# Designing a Minibinder for a Fungal Cytidine Deaminase

A tyrosine on one of the target's helices stands out at this site, ringed by side chains from the starting binder. The target is cytidine deaminase from Sordariomyceta, and the binder has 86 residues. Every structure and outcome here is a computed prediction, and none was measured in a laboratory.

Target sequence: MSSPFPQSQPQPPPPTHSSADEAAVGGACGDHGLSRAEFDELRRRATAAKATCYAPYSNFRVGACALSEGGGGPEGAASPYISGANVENASYPVGVCAEVTTLSSAVTSGHRRFRALAVATDVAPPASPCGRCRQFIREFCPLDMPILMFDKNEDFIVMKLEALLPLSFGPENLLPPGAAAAAARGSA

Starting binder: MSDKYLDTVRNVFRKFEEKGYKNVEISLQDFFILDKVLARYGFVLDARQPSENIMEIEIYDPNSGKTYIIRFNRYTGLAEMIEKPQ

The predicted pose of the binder on its target:
């Protein structure tokens, strides 16, 4: 097969699961180093965050929730969970995805390392972060971090960030080797 | 719950097919829904606003391997869908 564009995917997408399927939830948690409580909080908070969006032009809501890595949050932080939602703009390309609002808020509040990100939308089957949002996530999040994608029925897919961004560009590609290690530890 | 957002997207493409991909009447809300849904399912390559009233989505169709621009004039309410050269 000859194509001018790379179109193959290295792996099939993971199957969609119901949040009521305890075995599927347990498997996702085990595979990604999440406790059941962490999974449930990510789902609940991402879903609830949809109500906080500013989407007067589409009424299409997206909520997100990031889980900050333990001990990596700012002093006095009340919760390791940071939520956000999409913010539309009358100047069409200026709008901001839920993932971007969530991580921007988290970073400006002093969070620098993350263990998981959940996204909830009002469509089914589960939808992924858009291309721009995937690259924004890449800046702050490890490639092996789980991305939990919940649909309107709270059915879900979990994928590692690396599966959403094969051959991605990140801070380690711009910084000297020693500086890249320091940046990954959140000292930048 | 109905998939009203997916139904909106399907209806917009049906209108394009019916009108020969030119002078298709859609609402501003239809255009925003089209962009958000297609982006979340991985079809959107770019989003532009070249002028105050002109909004564009560049989309890739993996079935045909072709790229299209959906151009919407929010002042007139008219949209068109243009195939980009490969």
């Amino acid at each position: 097969m000859s194509s001018p564009f790379p179109q193959s995917q290295p792996q099939p997408p993971p199957p969609t699961h119901s949040s009521a399927d305890e075995a599927a939830v347990g498997g996702a948690c085990g595979d990604h180093g999440l406790s059941r409580a962490e999974f449930d909080e990510l789902r609940r908070r991402a879903t609830a965050a949809k109500a906080t969006c500013y989407a007067p032009y589409s009424n299409f809501r997206v909520g997100a929730c990031a889980l900050s890595e333990g001990g990596g949050g700012p002093e006095g932080a009340a919760s390791p969970y940071i939520s956000g939602a999409n913010v539309e703009n009358a100047s069409y390309p200026v709008g901001v995805c839920a993932e971007v609002t969530t991580l921007s808020s988290a970073v400006t509040s002093g969070h620098r390392r993350f263990r998981a990100l959940a996204v909830a939308t009002d469509v089914a089957p589960p939808a992924s972060p858009c291309g721009r949002c995937r690259q924004f996530i890449r800046e702050f999040c490890p490639l092996d971090m789980p991305i939990l994608m919940f649909d309107k029925n709270e059915d879900f897919i979990v994928m590692k960030l690396e599966a959403l961004l094969p051959l991605s560009f990140g801070p380690e590609n711009l910084l000297p080797p020693g500086a890249a290690a320091a940046a990954a530890r959140g000292s930048a | 719950m109905s998939d009203k957002y997916l139904d909106t997207v399907r209806n917009v493409f049906r209108k394009f097919e019916e009108k020969g991909y030119k002078n298709v009447e859609i609402s501003l809300q239809d255009f925003f829904i089209l962009d958000k849904v297609l982006a979340r399912y991985g079809f959107v390559l770019d989003a532009r606003q070249p002028s105050e009233n002109i909004m564009e989505i560049e989309i890739y169709d993996p079935n045909s391997g072709k790229t299209y621009i959906i151009r919407f004039n929010r002042y007139t309410g008219l949209a068109e869908m243009i195939e980009k050269p490969q």

That tyrosine is the target's Y92. The binder's second helix runs from it, past target F60, to the target loop spanning V123 to S128, while the binder's first helix and strands add contacts. Each trial edits the running best, which at first is the starting design.

## Trial 1

How does A47K + Y60V affect predicted affinity? It has no discernible effect, and the edits are dropped.

On the binder's first strand, K47 keeps alanine's contact with target Y92 and also reaches P93. On the second strand, binder Y60 has no steady partner, and valine only grazes target F5. These small additions seem to count for little.

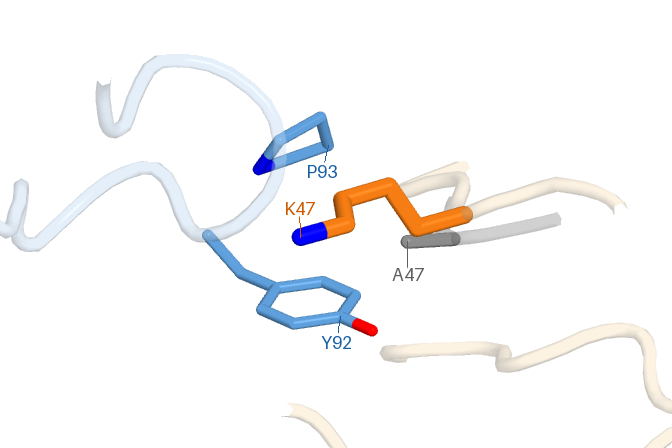
A47K beside target Y92 and P93, with the old side chain gray, the new one orange and target residues blue. Dashes in these pictures mark polar contacts in a single prediction; the discussion ignores those that don't recur across predictions.

## Trial 2

Is the binder predicted to attach better after D3E + R40T? No, far less well, and the model cannot place it reliably.

Binder D3, in the opening loop, starts out salt-bridged to target K152. R40, on the second helix, lies against target V62, forms a salt bridge with E99 and hydrogen-bonds to S128. Glutamate preserves D3's charge, whereas threonine has neither arginine's charge nor its reach, making R40T the likelier cause.

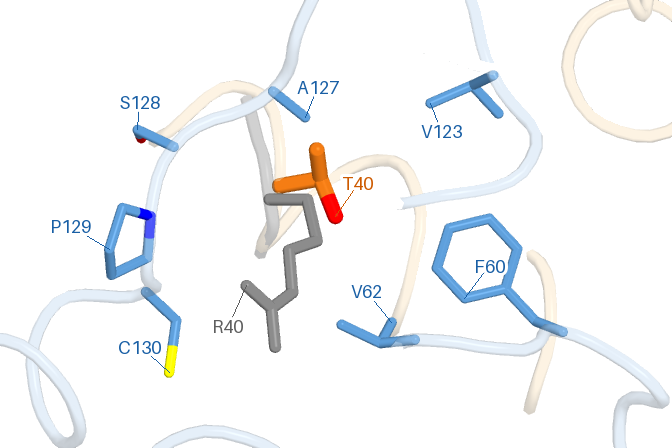
R40T, laid onto the earlier pose, near target F60, V62 and S128.

## Trial 3

Would Y41F + M55Q be worth keeping for binding? No, predicted binding declines.

On the binder's second helix, F41 still rests against target V123, P125 and A127, but lacks the hydroxyl that hydrogen-bonds to P125's backbone. On the second strand, Q55 still touches target Y92, with a more polar side chain than methionine. Either change could be responsible.

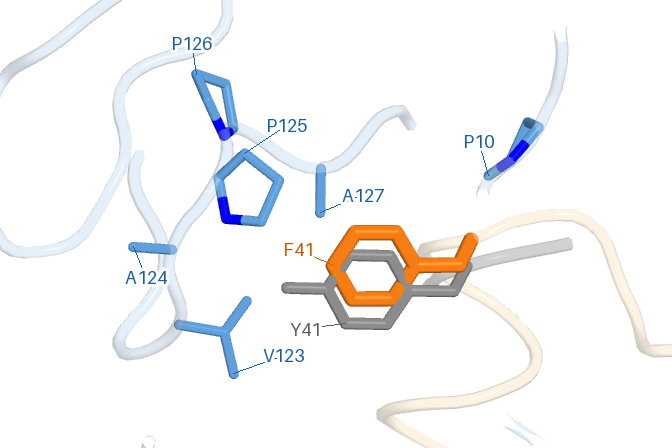
Y41F beside target V123, P125 and A127.

## Trial 4

Does the model expect the target to be bound less tightly after Y5I + R40H? Yes, less tightly, and the pose shifts.

On the binder's first helix, Y5 contacts target N59, F60, D122 and V123, with a hydrogen bond to N59's backbone. Isoleucine retains only F60 and V123. Binder H40 keeps the bonds to target S128 and touches F60 and V62, but this shorter, mostly neutral residue loses the E99 salt bridge.

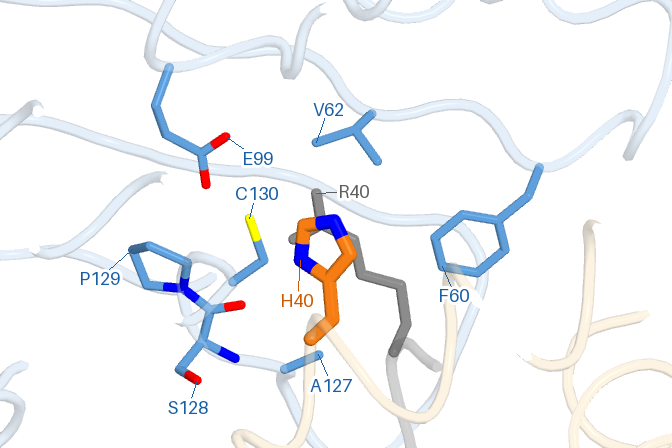
R40H among target F60, V62, E99 and S128.

## Trial 5

Does Y5L + Y41W compromise predicted binding? Yes, severely.

Binder L5 reaches target F60, D122 and V123 but loses N59. W41 gives up tyrosine's contacts with the target's V123 to A127 stretch and merely brushes P6, suggesting that tryptophan is too bulky here. Neighbouring binder R40 also loses its backbone-to-backbone hydrogen bond with target S128.

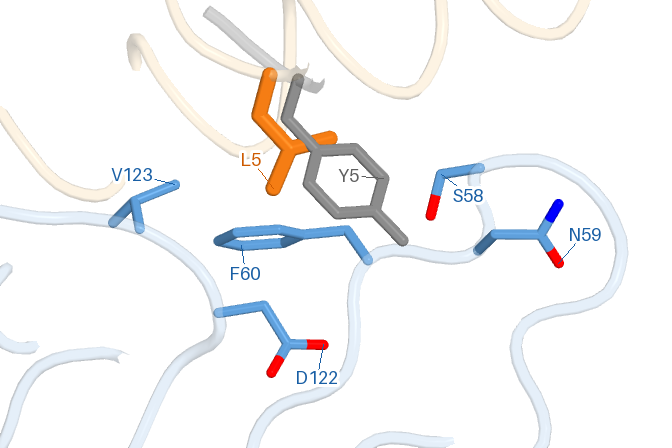
Y5L near target N59, F60, D122 and V123.

## Trial 6

Is the F32L + R40H variant a poorer predicted binder than the running best? Yes, a poorer one, with a shifted pose.

On the binder's second helix, L32 keeps phenylalanine's partners, target Y57, S58 and Y92, though with a smaller surface. H40 again loses target E99. Binder K36 gains a salt bridge to target E88, apparently too little to compensate.

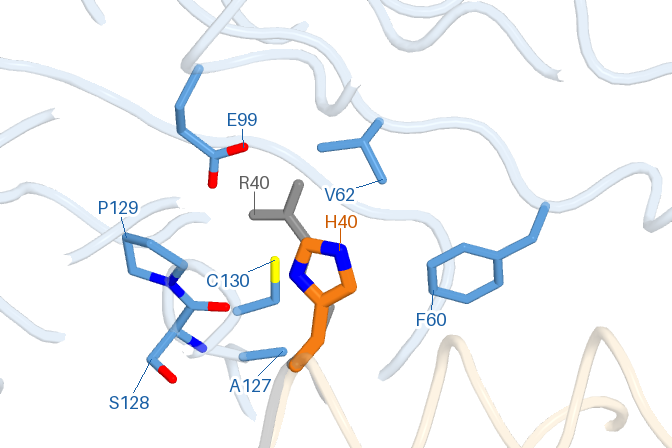
R40H near target V62, E99 and S128, with the old binder laid onto the new pose.

## Trial 7

What does K36R + Y41D do to predicted affinity? It falls sharply, and no dependable pose emerges.

Binder K36, on the second helix, normally lies against target F60 and E88. Arginine keeps its charge but has a broader tip. Aspartate at 41 puts a short, charged group where a ring meets the target's nonpolar V123, P125 and A127. That looks the harsher edit, though they are not tested apart.

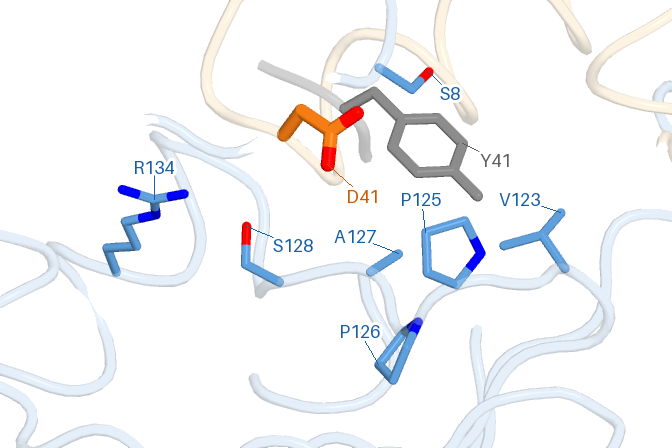
Y41D near target V123, P125 and A127.

## Trial 8

Does the modelled binder attach better with L6F + I57L? No, about as before, so neither edit is kept.

On the binder's first helix, L6 only skims target A124, while phenylalanine settles against V123. On the second strand, leucine at 57 has less contact with target Y92 than isoleucine does. The gain and loss may cancel, or both may be minor.

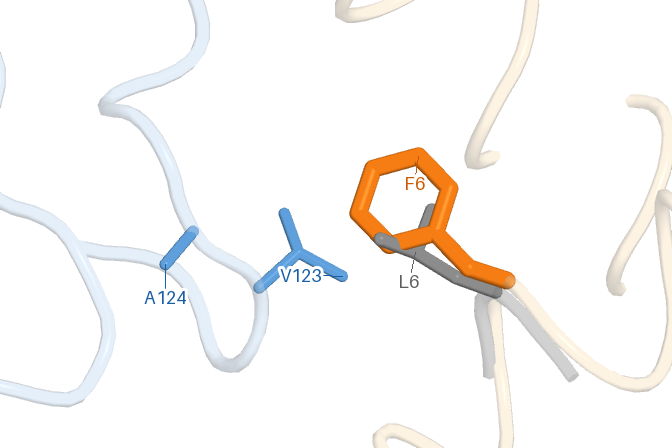
L6F beside target V123 and A124.

## Trial 9

If M1F + D3N were adopted, would it help binding? Not especially; predicted binding barely changes, and the starting design stays.

At the binder's tip, M1 has no lasting contact, and F1 just grazes target A124. Neutral N3 trades the salt bridge with target K152 for a hydrogen bond to D122's backbone and contact with V123. That salt bridge therefore appears replaceable.

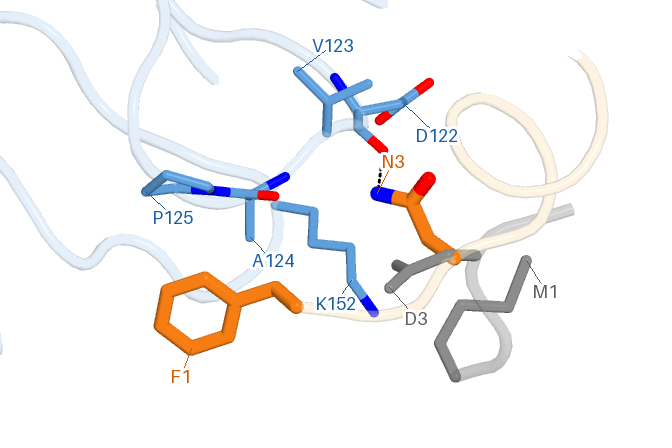
D3N and M1F near target D122, V123, A124 and K152.

## Trial 10

Is the predicted hold on the target looser after Y5G + R40E? Yes, much looser, with no credible pose.

Glycine removes the binder ring that lies against target F60 and V123, and may destabilize the first helix. Glutamate reverses the charge at binder position 40, so it would probably repel target E99.

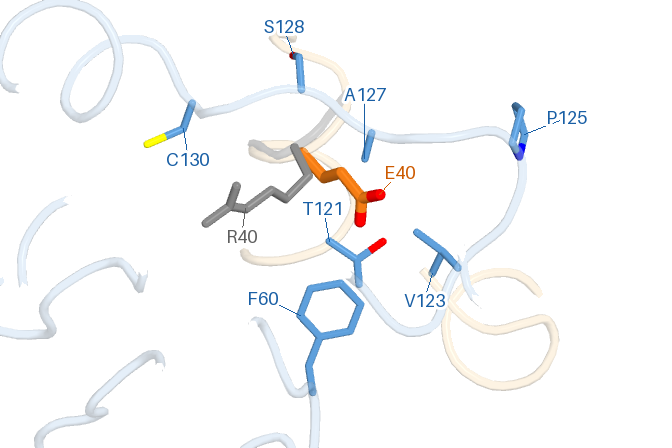
R40E, laid onto the earlier pose, near target F60, A127 and S128.

## Trial 11

Is binding predicted to suffer with Q49E + R74Y? Yes, it is compromised.

Both positions are in binder loops. E49 stays against target P93 but exchanges a hydrogen bond to Y92's backbone for one to S91. Y74 loses arginine's hydrogen bond to the backbone of target A90 and finds no steady replacement. Both edits remove side-chain donors that suit backbone oxygens, which may explain the decline.

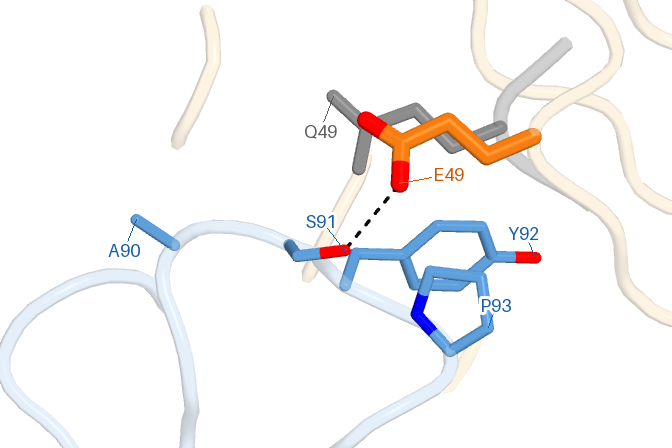
Q49E beside target S91, Y92 and P93.

## Trial 12

Is D35Q + R40G expected to give a poorer binder than the running best? Yes, a poorer binder.

On the binder's second helix, Q35 still touches target Y92 but loses aspartate's hydrogen bond to it. G40 keeps its backbone bonds to target S128, but has no side chain for V62 or E99. Binder Y5 and Y41 also lose contact with target N59 and V123, respectively.

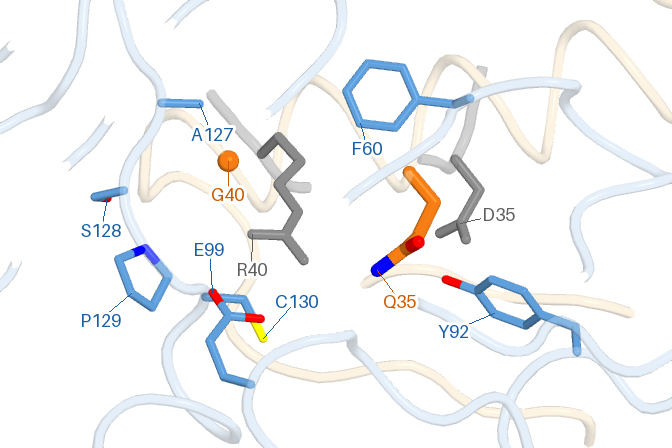
R40G and D35Q near target Y92, E99 and S128.

## Trial 13

What effect does R40H + R48A have on computed affinity? It decreases, and the pose moves.

Position 48, on the binder's first strand, only brushes target Y92 and P93 as either arginine or alanine. H40 keeps target V62 and S128 but again lacks E99. Histidine has now accompanied a decline alongside different partner edits, which suggests that the arginine's salt bridge matters.

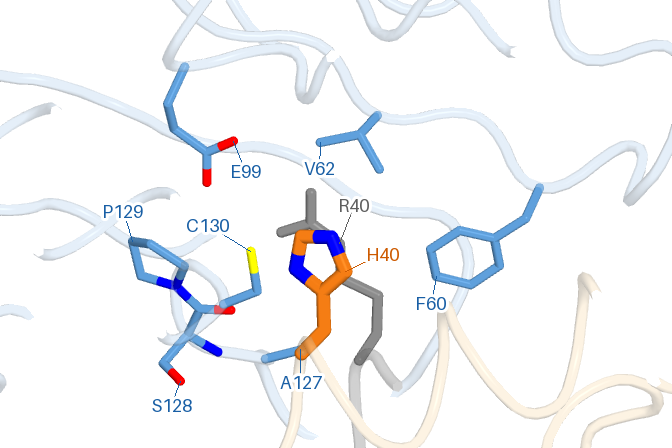
R40H beside target V62, E99 and S128.

## Trial 14

Should the binder attach better after Y5I + L28Y? No, it is predicted to attach less well.

On the binder's second helix, tyrosine turns the previously unengaged position 28 into a hydrogen-bond partner for target A90's backbone. However, I5 again loses target N59 and D122, and binder K36 loses E88. A branched side chain at 5 seems to cover this patch less well than a ring.

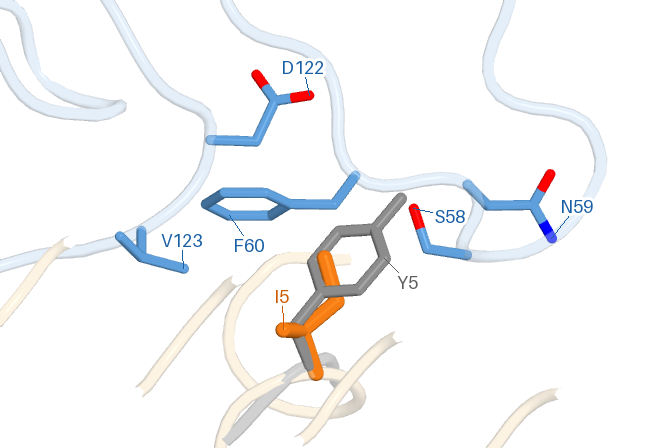
Y5I near target N59, F60, D122 and V123.

## Trial 15

Is M55F + I57L worth adopting? Yes, predicted binding improves, and this becomes the running best.

On the binder's second strand, F55 sets an aromatic ring against target Y92 in place of flexible methionine, while L57 draws back to a light touch. Binder A47 gains target P93, and Q49 moves its hydrogen bond from Y92's backbone to S91. Binder D35 loses its hydrogen bond to Y92.

Since I57L brings no gain in trial 8, ring-to-ring packing by F55 is a plausible cause, but M55F is never tested alone.

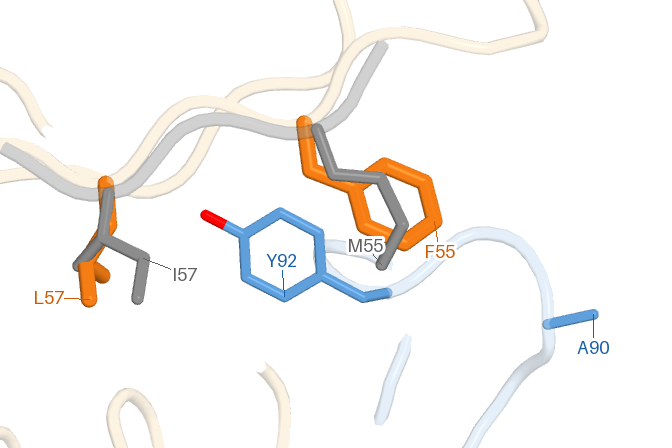
M55F and I57L beside target A90 and Y92.

## Trial 16

Will the modelled complex be less tight after K36F + R48L? Yes, far less tight than the new running best.

Binder F36 keeps target F60 and E88 and adds S58, while L48 remains marginal. Yet a rigid, uncharged ring now sits beside acidic E88, and binder R40 loses contact with target F60. Crowding or lost charge may contribute, but the contacts do not account for so large a drop.

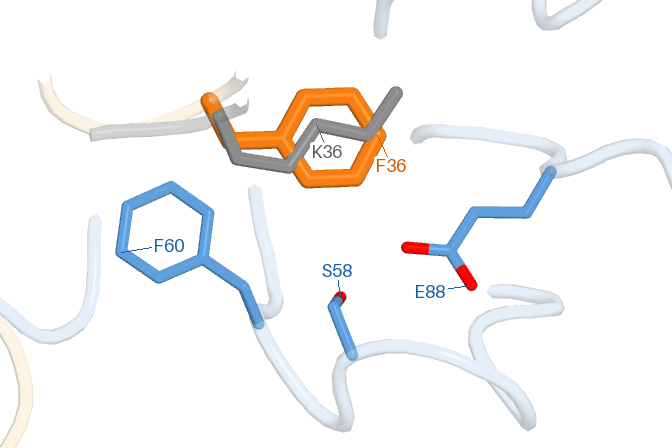
K36F among target S58, F60 and E88.

## Trial 17

Does F32M + F43L weaken predicted binding? Yes, it does, and the pose shifts.

Binder M32 retains target Y57, S58 and Y92 but loses E88, which F32 touches in the running best. In the loop after the binder's second helix, F43 rests on target P4 and F5, whereas leucine has no stable contact. Each edit removes a ring that suits aromatic or proline neighbours.

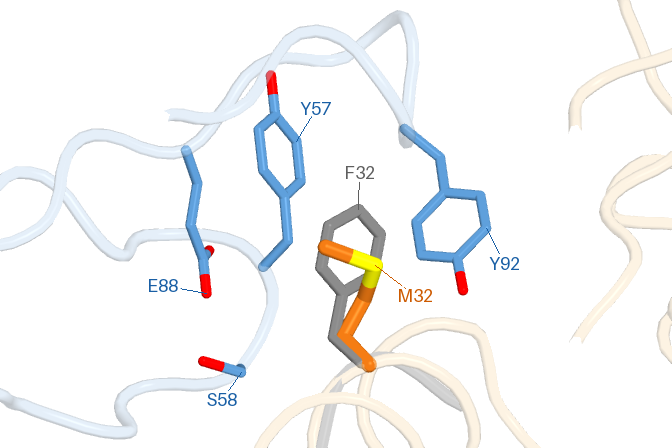
F32M near target Y57, S58, E88 and Y92, with the old binder laid onto the new pose.

## Trial 18

Is the Y5F + A39E variant predicted to bind more poorly than the running best? No, it is a better binder, and both edits are kept.

Binder F5 gives up the hydrogen bond to target N59's backbone, but its ring contacts N59, F60, D122 and V123. On the second helix, A39 scarcely reaches target C130; the longer glutamate lies against it and forms a salt bridge with R132. That charge pair is an appealing explanation, though neither edit is isolated.

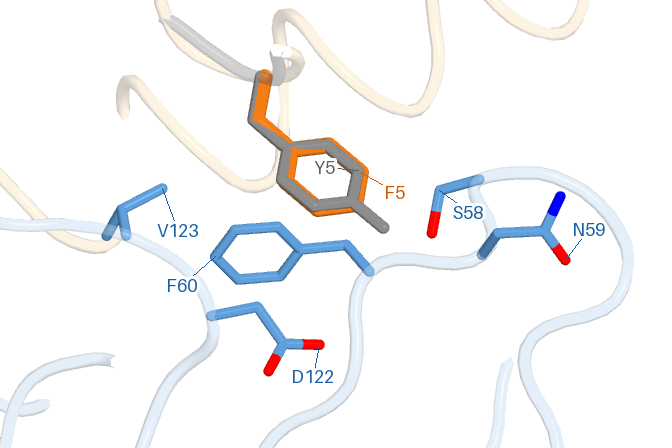
Y5F beside target N59, F60, D122 and V123.

## What the target wants from a binder

The best design overall carries Y5F + A39E + M55F + I57L. It is predicted to bind far better than the start, with a confidently modelled interface.

Final binder: MSDKFLDTVRNVFRKFEEKGYKNVEISLQDFFILDKVLERYGFVLDARQPSENIFELEIYDPNSGKTYIIRFNRYTGLAEMIEKPQ

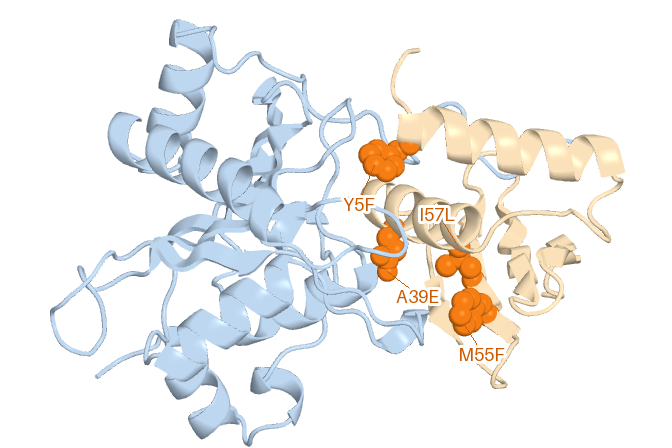
The final complex, with the target pale blue, the binder pale orange and side chains that differ from the start as orange spheres.

Because the edits come in pairs, single-position preferences are inferences. The predictions favor a second helix whose charges complement the target's: binder R40 for target E99, E39 for R132, and K36 beside E88 and F60.

They also favor aromatic rings of the right size. Binder position 5 suits phenylalanine or tyrosine against target F60 and V123. Position 41 suits tyrosine, which both covers the target's P125 loop and hydrogen-bonds to its backbone. Around target Y92, the best design uses binder F31, F32 and F55, with F43 meeting the target's proline-rich N-terminal stretch.

The predictions argue against replacing binder R40, K36 or Y41, removing the ring at 5 or 32, or making 55 polar. Extra contacts at the edges, as at binder positions 1, 6 and 47, bring no evident predicted gain.